# Changes to a helical minibinder against a minor capsid protein

The target was a minor capsid protein, and the sequence used may be just one domain of it.

Target sequence: MRYNKRVSFSKETKGSYNPKTSKYDVKEQVYNEVPCNISPLSPQRTNLEYGDVTKDINVIRLNGYFEPQVTHAYIKGVKHIITKRIDYEHDTVFYAEEVK

The site combined strands bearing hydrophobic and aromatic side chains with a charged helix and neighbouring loops. The binder was a 92-residue minibinder that met it with its second and third helices.

Starting binder: GRREFRRLFRRQRREFRRRMRRARRRYEPLLNEDQLEEYLDVEEYIRRDFRVLEERLGGSNLSLSEKEDQFDAFLDLMEFKLEDFVEELQEQ

Co-folded model of the target and the binder:
């Protein structure tokens, strides 16, 4: 029940420069369908931590330590940037802001 | 300063204890004797993790704001874990 949501993670890194596009390519590693708990960060906490009550921040809680380093999270297919990661003794918590 | 860090740690310790007491008052009436014993074991596990968090933050060079953020996130995680544990016991 409690870890009844699923999140997918990716690690995006800058790849080689592509002269055809005048941009750097993106390399991506993906970790699909990780069990989690997700809840929105309250407006009070959002203002305190980000200085902006209008930001949409999701708190993603994993049961146990999540070893991979990741940069993005997908919740129901919606891309988020991971803005903060906290590793507790027996848990990993991510803060993620929706990309648009 | 050092005085501001000591006040933060003292406040967070107080808040941790308050939330643990509130949770126990809410959930204890829902539990039989065996379930309560398991709940108290989960409480002790959480208290140990809180002490580890205090030690880690006390030894870190994180800002006051960053330390406060980590405490606040831990307190929310603790409340979720206690709620989740009780819901699991009641589904047995």
């Amino acid at each position: 029940m409690r870890y009844n949501k699923r999140v997918s993670f990716s690690k995006e890194t800058k790849g080689s420069y592509n002269p055809k596009t005048s941009k750097y390519d993106v390399k991506e590693q993906v970790y699909n369908e990780v069990p989690c708990n997700i809840s929105p960060l309250s407006p009070q906490r959002t203002n305190l931590e980000y200085g902006d009550v209008t930001k949409d921040i999701n708190v993603i809680r994993l049961n146990g330590y999540f070893e991979p380093q990741v940069t993005h999270a997908y919740i129901k297919g919606v891309k988020h940037i991971i803005t903060k990661r906290i590793d507790y003794e027996h848990d990993t918590v991510f803060y993620a802001e929706e990309v648009k | 300063g050092r005085r501001e860090f000591r006040r933060l740690f003292r406040r967070q310790r107080r808040e941790f204890r308050r939330r643990m007491r509130r949770a126990r008052r809410r959930y204890e009436p829902l539990l039989n004797e065996d379930q309560l014993e398991e709940y108290l074991d989960v409480e002790e596990y959480i208290r140990r993790d809180f002490r580890v968090l205090e030690e880690r933050l006390g030894g870190s060079n994180l800002s006051l704001s960053e330390k406060e953020d980590q405490f606040d996130a831990f307190l929310d995680l603790m409340e979720f874990k206690l709620e989740d544990f009780v819901e699991e016991l009641q589904e047995q």

Binder helix 3 ran from the target's Lys84 and Glu49, across its Ile86, Tyr88 and Tyr95, to its N-terminal Arg2. Helix 2 lay along the target stretch from Asp87 to Asp91.

Every structure and binding outcome here was computed, and none was measured. A script chose the changes, making each mutant from the best design so far, called the current lead, against which it was then compared.

## Helix 3, from the target's strands to its N-terminus

The first mutant, Ala73Tyr with Phe74Met, ranked far lower than the starting design. The model could not place it reliably, so its contacts were unknown. Binder Ala73 had rested against target Tyr95, while Phe74 lay against target Tyr88 and hydrogen-bonded to it through the backbone. A tyrosine may have crowded the first spot, or methionine may have been a poor substitute for a ring at the second.

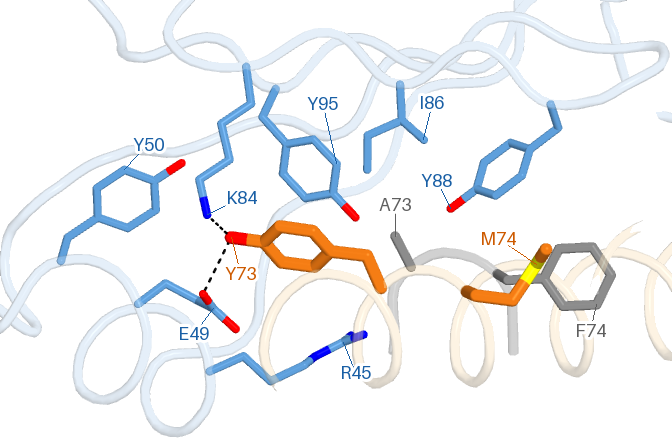
Ala73Tyr and Phe74Met near target Ile86, Tyr88 and Tyr95, with old side chains in gray, new ones in orange and target residues in blue. Dashes in these pictures mark polar contacts in a single prediction; the text goes by what most predictions agree on, which may be fewer bonds.

Asp84Met with Glu91Leu left predicted affinity about level, and the starting design was retained. Both binder acids had formed salt bridges with target Arg2. Met84 instead lay against target Arg2 and Tyr3, Leu91 only grazed Arg2, and binder Glu88 took up a salt bridge with that arginine. The acids at this end of the helix seemed able to cover for one another.

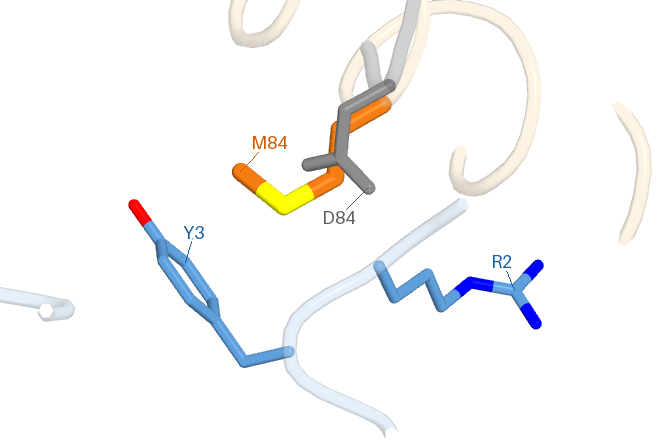
Asp84Met beside target Arg2 and Tyr3.

With Asp69Glu and Ala73Asp, predicted affinity rose, and this mutant became the current lead. Binder Glu69 kept the salt bridge to target Lys84 and now touched target Glu49, despite their like charges. Binder Asp73 fitted against target Ile86 and Tyr95 and hydrogen-bonded to both Tyr88 and Tyr95. A short carboxylate can accept bonds from tyrosine hydroxyls, which alanine cannot. That was a plausible source of the gain, although the two changes were never separated.

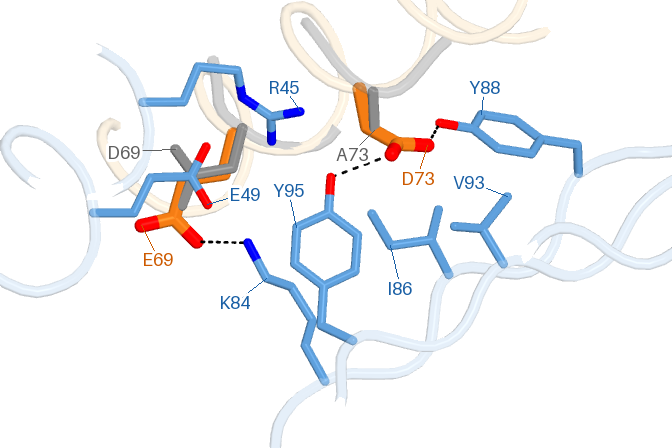
Ala73Asp and Asp69Glu with target Glu49, Lys84, Ile86, Tyr88 and Tyr95.

The mutant carrying Gln70Phe and Asp73Lys was far less likely to bind, by the model, and had no dependable placement. In the current lead, Gln70 touched target Ile86 and Asp73 linked the two target tyrosines. Lysine is longer, positive and unable to accept those hydrogen bonds, while phenylalanine added rigid bulk nearby. Either could have spoiled the fit.

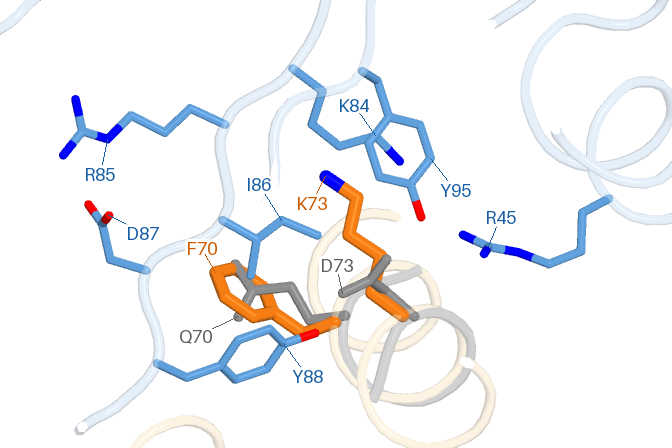
Asp73Lys and Gln70Phe, overlaid on the earlier design's pose, near target Ile86, Tyr88 and Tyr95.

Gln70Trp alone ranked far worse than the current lead. Replacing the glutamine beside target Ile86 was enough to leave the binding mode uncertain. A hydrophobic neighbour does not guarantee room for a large ring, and this spot probably needed something slimmer or more flexible.

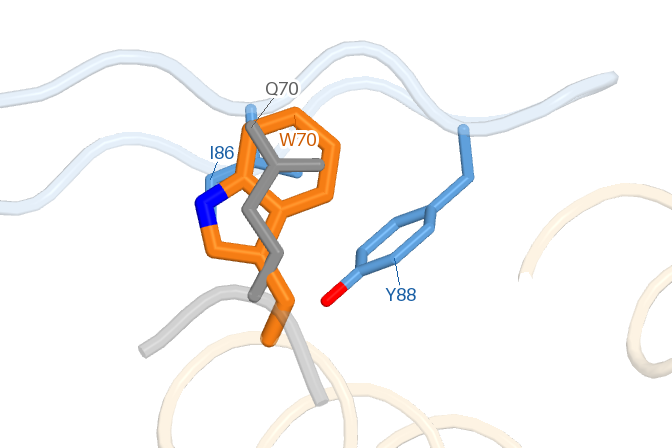
Gln70Trp beside target Ile86 and Tyr88.

## The charged edges of the site

Predicted affinity fell sharply with Glu83Tyr and Glu87Asp. In the current lead, both binder glutamates formed salt bridges with target Arg2. The mutant removed one charge and shortened the reach of the other, and no convincing complex emerged. Poorer pairing with the arginine was a possible cause, suggesting that these acids were not all interchangeable.

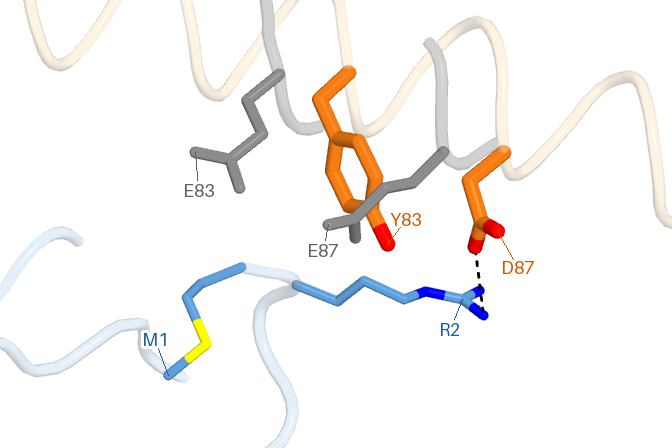
Glu87Asp and Glu83Tyr near target Met1 and Arg2.

Arg56Ile with Asp76Glu ranked far lower as well. On binder helix 2, Arg56 had hydrogen-bonded to the backbone of target Asp87, whereas isoleucine made no lasting contact. On helix 3, Glu76 kept the salt bridge to target Arg45 and added one to Arg61. Hydrogen bonds also formed from binder Asp49 to target His90 and from the binder's Gln70 backbone to target Tyr88. Losing the arginine may have outweighed these additions, though a cost from the longer acid could not be excluded.

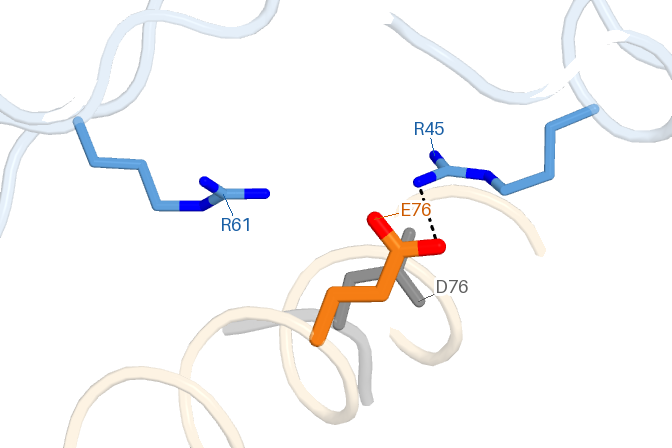
Asp76Glu with target Arg45 and Arg61.

The mutant with Glu69Ala and Asp72Ser was predicted to bind far more weakly, and its position on the target was unresolved. Both binder acids had sat near target Glu49, so removing them could have eased repulsion. However, Glu69 had also paired with target Lys84, and Asp72 had leaned on target Arg45. Those contacts with basic residues may have been worth more than the repulsion cost.

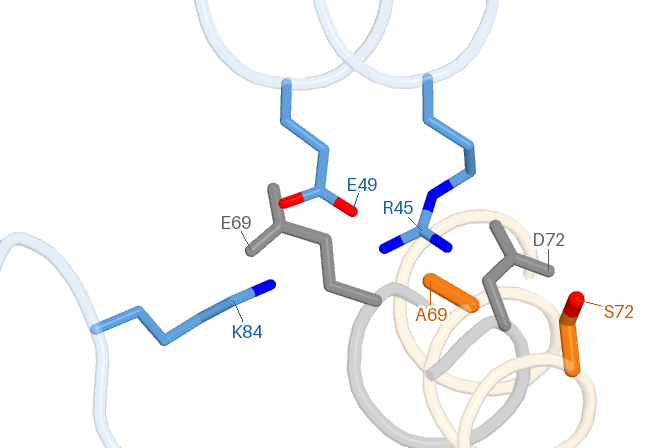
Glu69Ala and Asp72Ser near target Arg45, Glu49 and Lys84.

## Around the target's His90 and Asp91

Met20Glu with Tyr45Phe ranked higher, and both changes passed into the current lead. Neither binder position, in helices 1 and 2 respectively, held a steady target contact before or after in this comparison. Elsewhere, binder Asp49 regained its hydrogen bond to target His90 and no longer sat close to target Glu89, and the binder's Gln70 backbone again bonded to target Tyr88. The same shifts had accompanied Arg56Ile with Asp76Glu, so the contacts did not explain the gain.

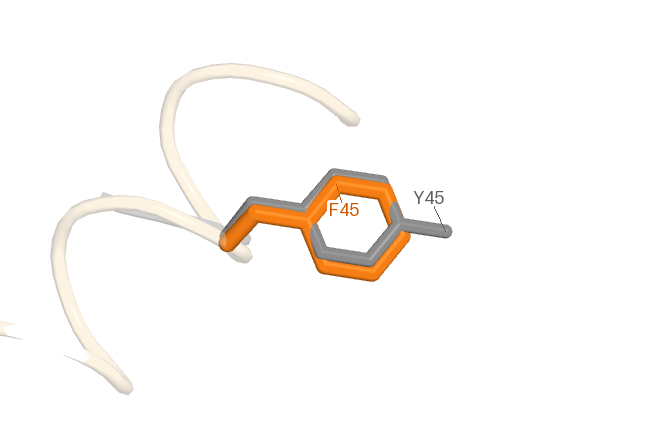
Tyr45Phe, with no target residue near enough to be drawn.

Asp49Asn and Lys81Gly together brought a large fall in predicted affinity, with no trustworthy docking. Binder Asp49 had hydrogen-bonded to target His90, and Lys81 had formed a salt bridge with target Asp91. Asparagine can still make hydrogen bonds, but glycine offers no charge and tends to destabilize helices, making it the likelier cause on chemical grounds.

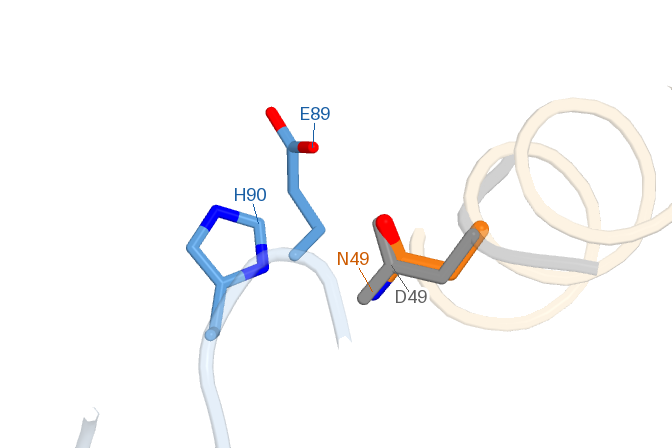
Asp49Asn, overlaid on the earlier design's pose, beside target Glu89 and His90.

Lys81Asn by itself also ranked far worse, and the model settled on no clear arrangement. A short, neutral side chain could not reproduce the salt bridge to target Asp91. This single change pointed to a need for the binder's lysine, although asparagine, like glycine, is also a poor helix former.

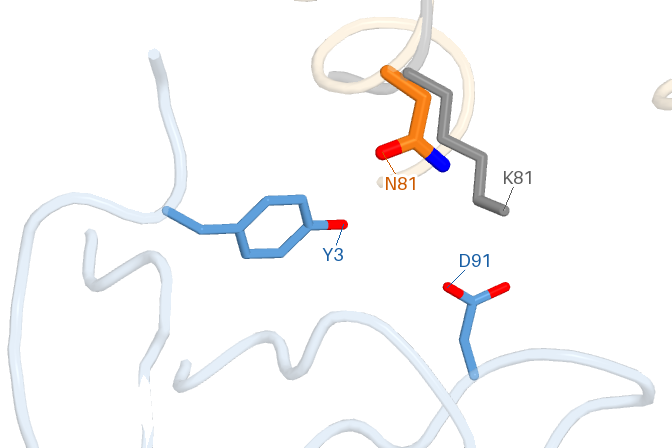
Lys81Asn, overlaid on the earlier design's pose, near target Tyr3 and Asp91.

Leu77Asn with Asp84Glu made binding far less likely, by the model, and gave no reliable complex. Binder Leu77 had nestled against target Tyr88 and Asp91 in the middle of the interface, while Asp84 touched target Arg2. Putting a polar amide in the leucine's place may have sacrificed nonpolar packing, whereas the other change only lengthened an acid.

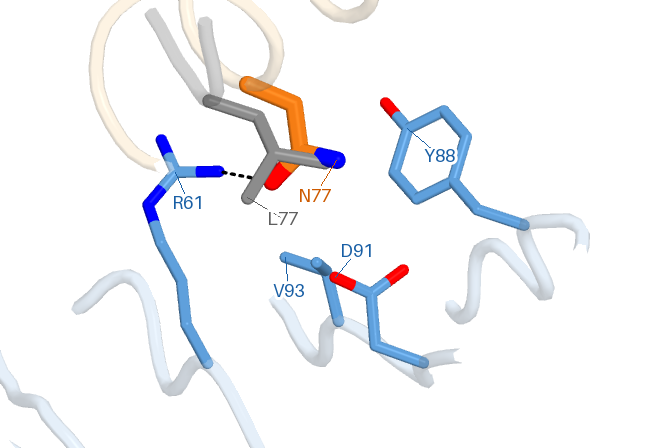
Leu77Asn among target Arg61, Tyr88, Asp91 and Val93.

The combination of Asp49Pro and Asp76Phe ranked far below the current lead, and could not be positioned with any certainty. It removed the binder side chains that had hydrogen-bonded to target His90 and paired with target Arg45, respectively. Proline could also have distorted helix 2, so the loss could not be assigned to either change.

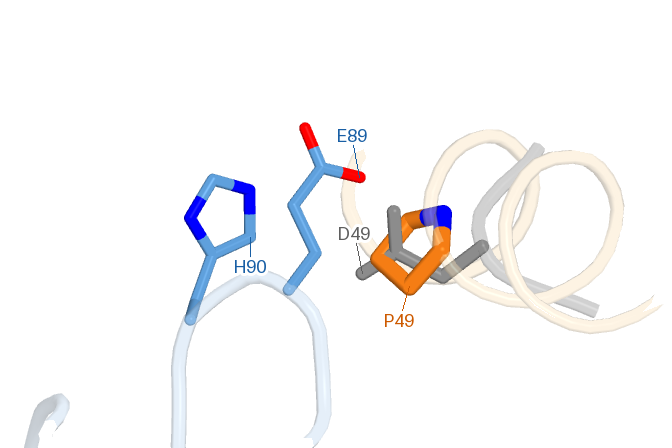
Asp49Pro beside target Glu89 and His90.

## Helix 3 near the target's Asn37, Arg2 and Ile86

Predicted affinity fell steeply for Glu69His with Phe80Tyr. Binder His69 lay against target Arg45, Leu48 and Glu49 and hydrogen-bonded to the last, but gave up the salt bridge to target Lys84, which passed to binder Glu66. Binder Tyr80 kept the phenylalanine's contacts with target Asn37 and Arg61 but traded Arg2 and Tyr3 for Met1. Binder Asp72 also lost touch with target Arg45, as did binder Asp73 with target Ile86. The helix may have sat less snugly, through either change.

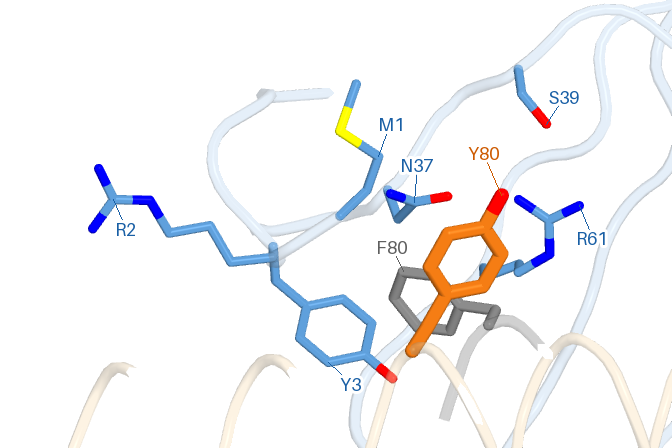
Phe80Tyr with target Met1, Arg2, Tyr3, Asn37 and Arg61.

Asp84Glu alone ranked about the same as the current lead and was not kept. The longer binder acid touched target Arg2 just as the shorter one had. This tolerance suggested that Leu77Asn had caused the large loss when the two were combined.

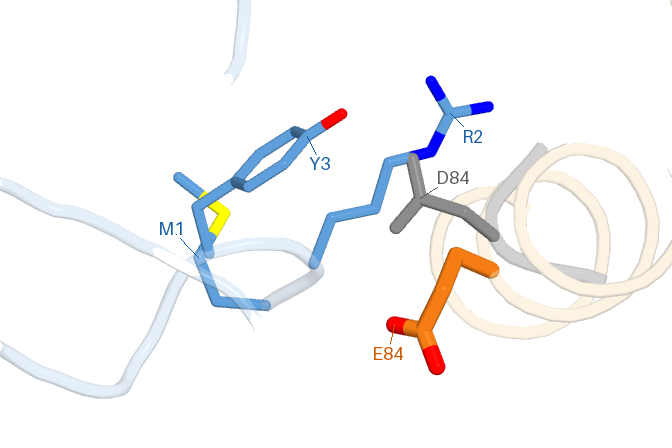
Asp84Glu near target Met1, Arg2 and Tyr3.

The Phe80Trp mutant was predicted to bind more tightly and became the current lead. Binder Phe80 had contacted target Arg2, Tyr3, Asn37 and Arg61. Tryptophan kept the last three, reached Met1 in place of Arg2, and added a hydrogen bond to Asn37. Its indole offers both a broad face and an NH donor, which probably suited this partly polar patch. Contacts also appeared between binder Leu77 and target Arg61, binder Asp49 and target His90, and binder Arg56 and target Glu89.

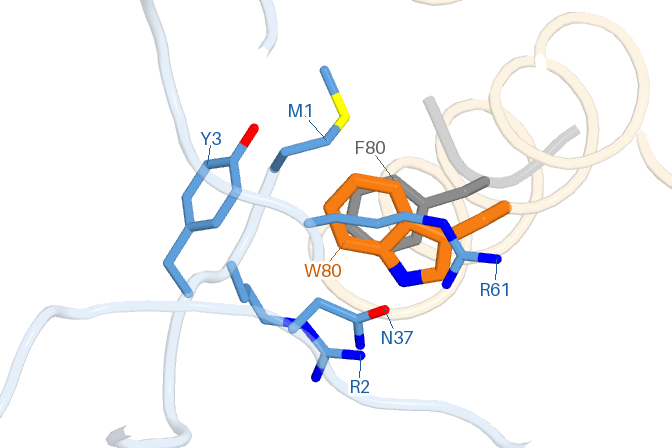
Phe80Trp with target Met1, Arg2, Tyr3, Asn37 and Arg61.

Gln70Tyr with Asp72Glu ranked far lower, leaving no credible binding mode. Binder Gln70 had rested on target Ile86 and bonded through its backbone to Tyr88, while binder Asp72 touched target Arg45. The result echoed the other aromatic replacements at binder position 70, although a longer acid near target Glu49 might also have contributed.

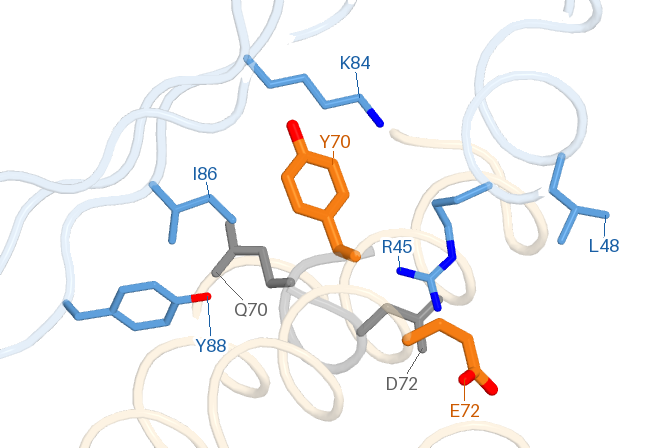
Gln70Tyr and Asp72Glu near target Arg45, Leu48, Lys84, Ile86 and Tyr88.

## The whole interface

The best design was the Phe80Trp mutant, which also carried Met20Glu, Tyr45Phe, Asp69Glu and Ala73Asp. It ranked far higher than the start, and its interface was predicted with confidence.

Final binder: GRREFRRLFRRQRREFRRRERRARRRYEPLLNEDQLEEYLDVEEFIRRDFRVLEERLGGSNLSLSEKEEQFDDFLDLMEWKLEDFVEELQEQ

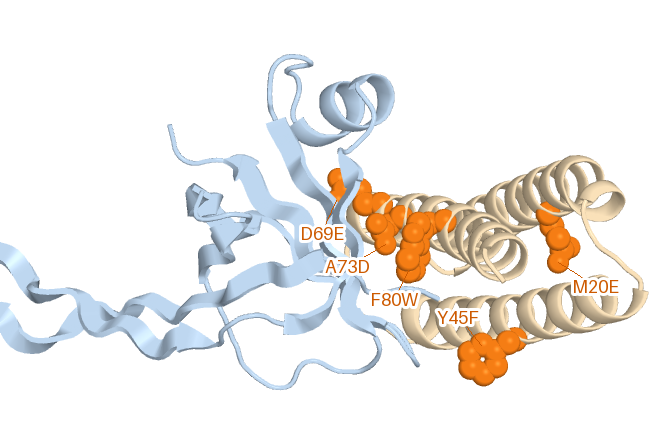
The final complex, with the target in pale blue, the binder in pale orange and side chains that differ from the start as orange spheres.

The predictions favored a helix 3 with a small hydrogen-bond acceptor, aspartate, at position 73 facing target Tyr88 and Tyr95, and tryptophan at 80 against target Tyr3, Asn37 and Arg61. Only the tryptophan's benefit was shown by a single change. Between them, binder Phe74 and Leu77 supplied nonpolar packing against target Tyr88.

Around this centre, the predictions favored complementary charges: binder acids at 69 and 76 for target Lys84 and Arg45, lysine at 81 for target Asp91, and several C-terminal acids for target Arg2, with some freedom at 84 and 91. On helix 2, the best design held the target's Asp87 backbone and Glu89 with Arg56, and the target's His90 with Phe45 and Asp49.

The clearest things to avoid, by the model, were an aromatic ring at binder position 70 and the loss of binder Lys81, followed by a polar replacement for Leu77. Paired changes also argued, less directly, against bulky side chains at 73, proline in helix 2, and giving up the binder's Arg56 or its acid at 69.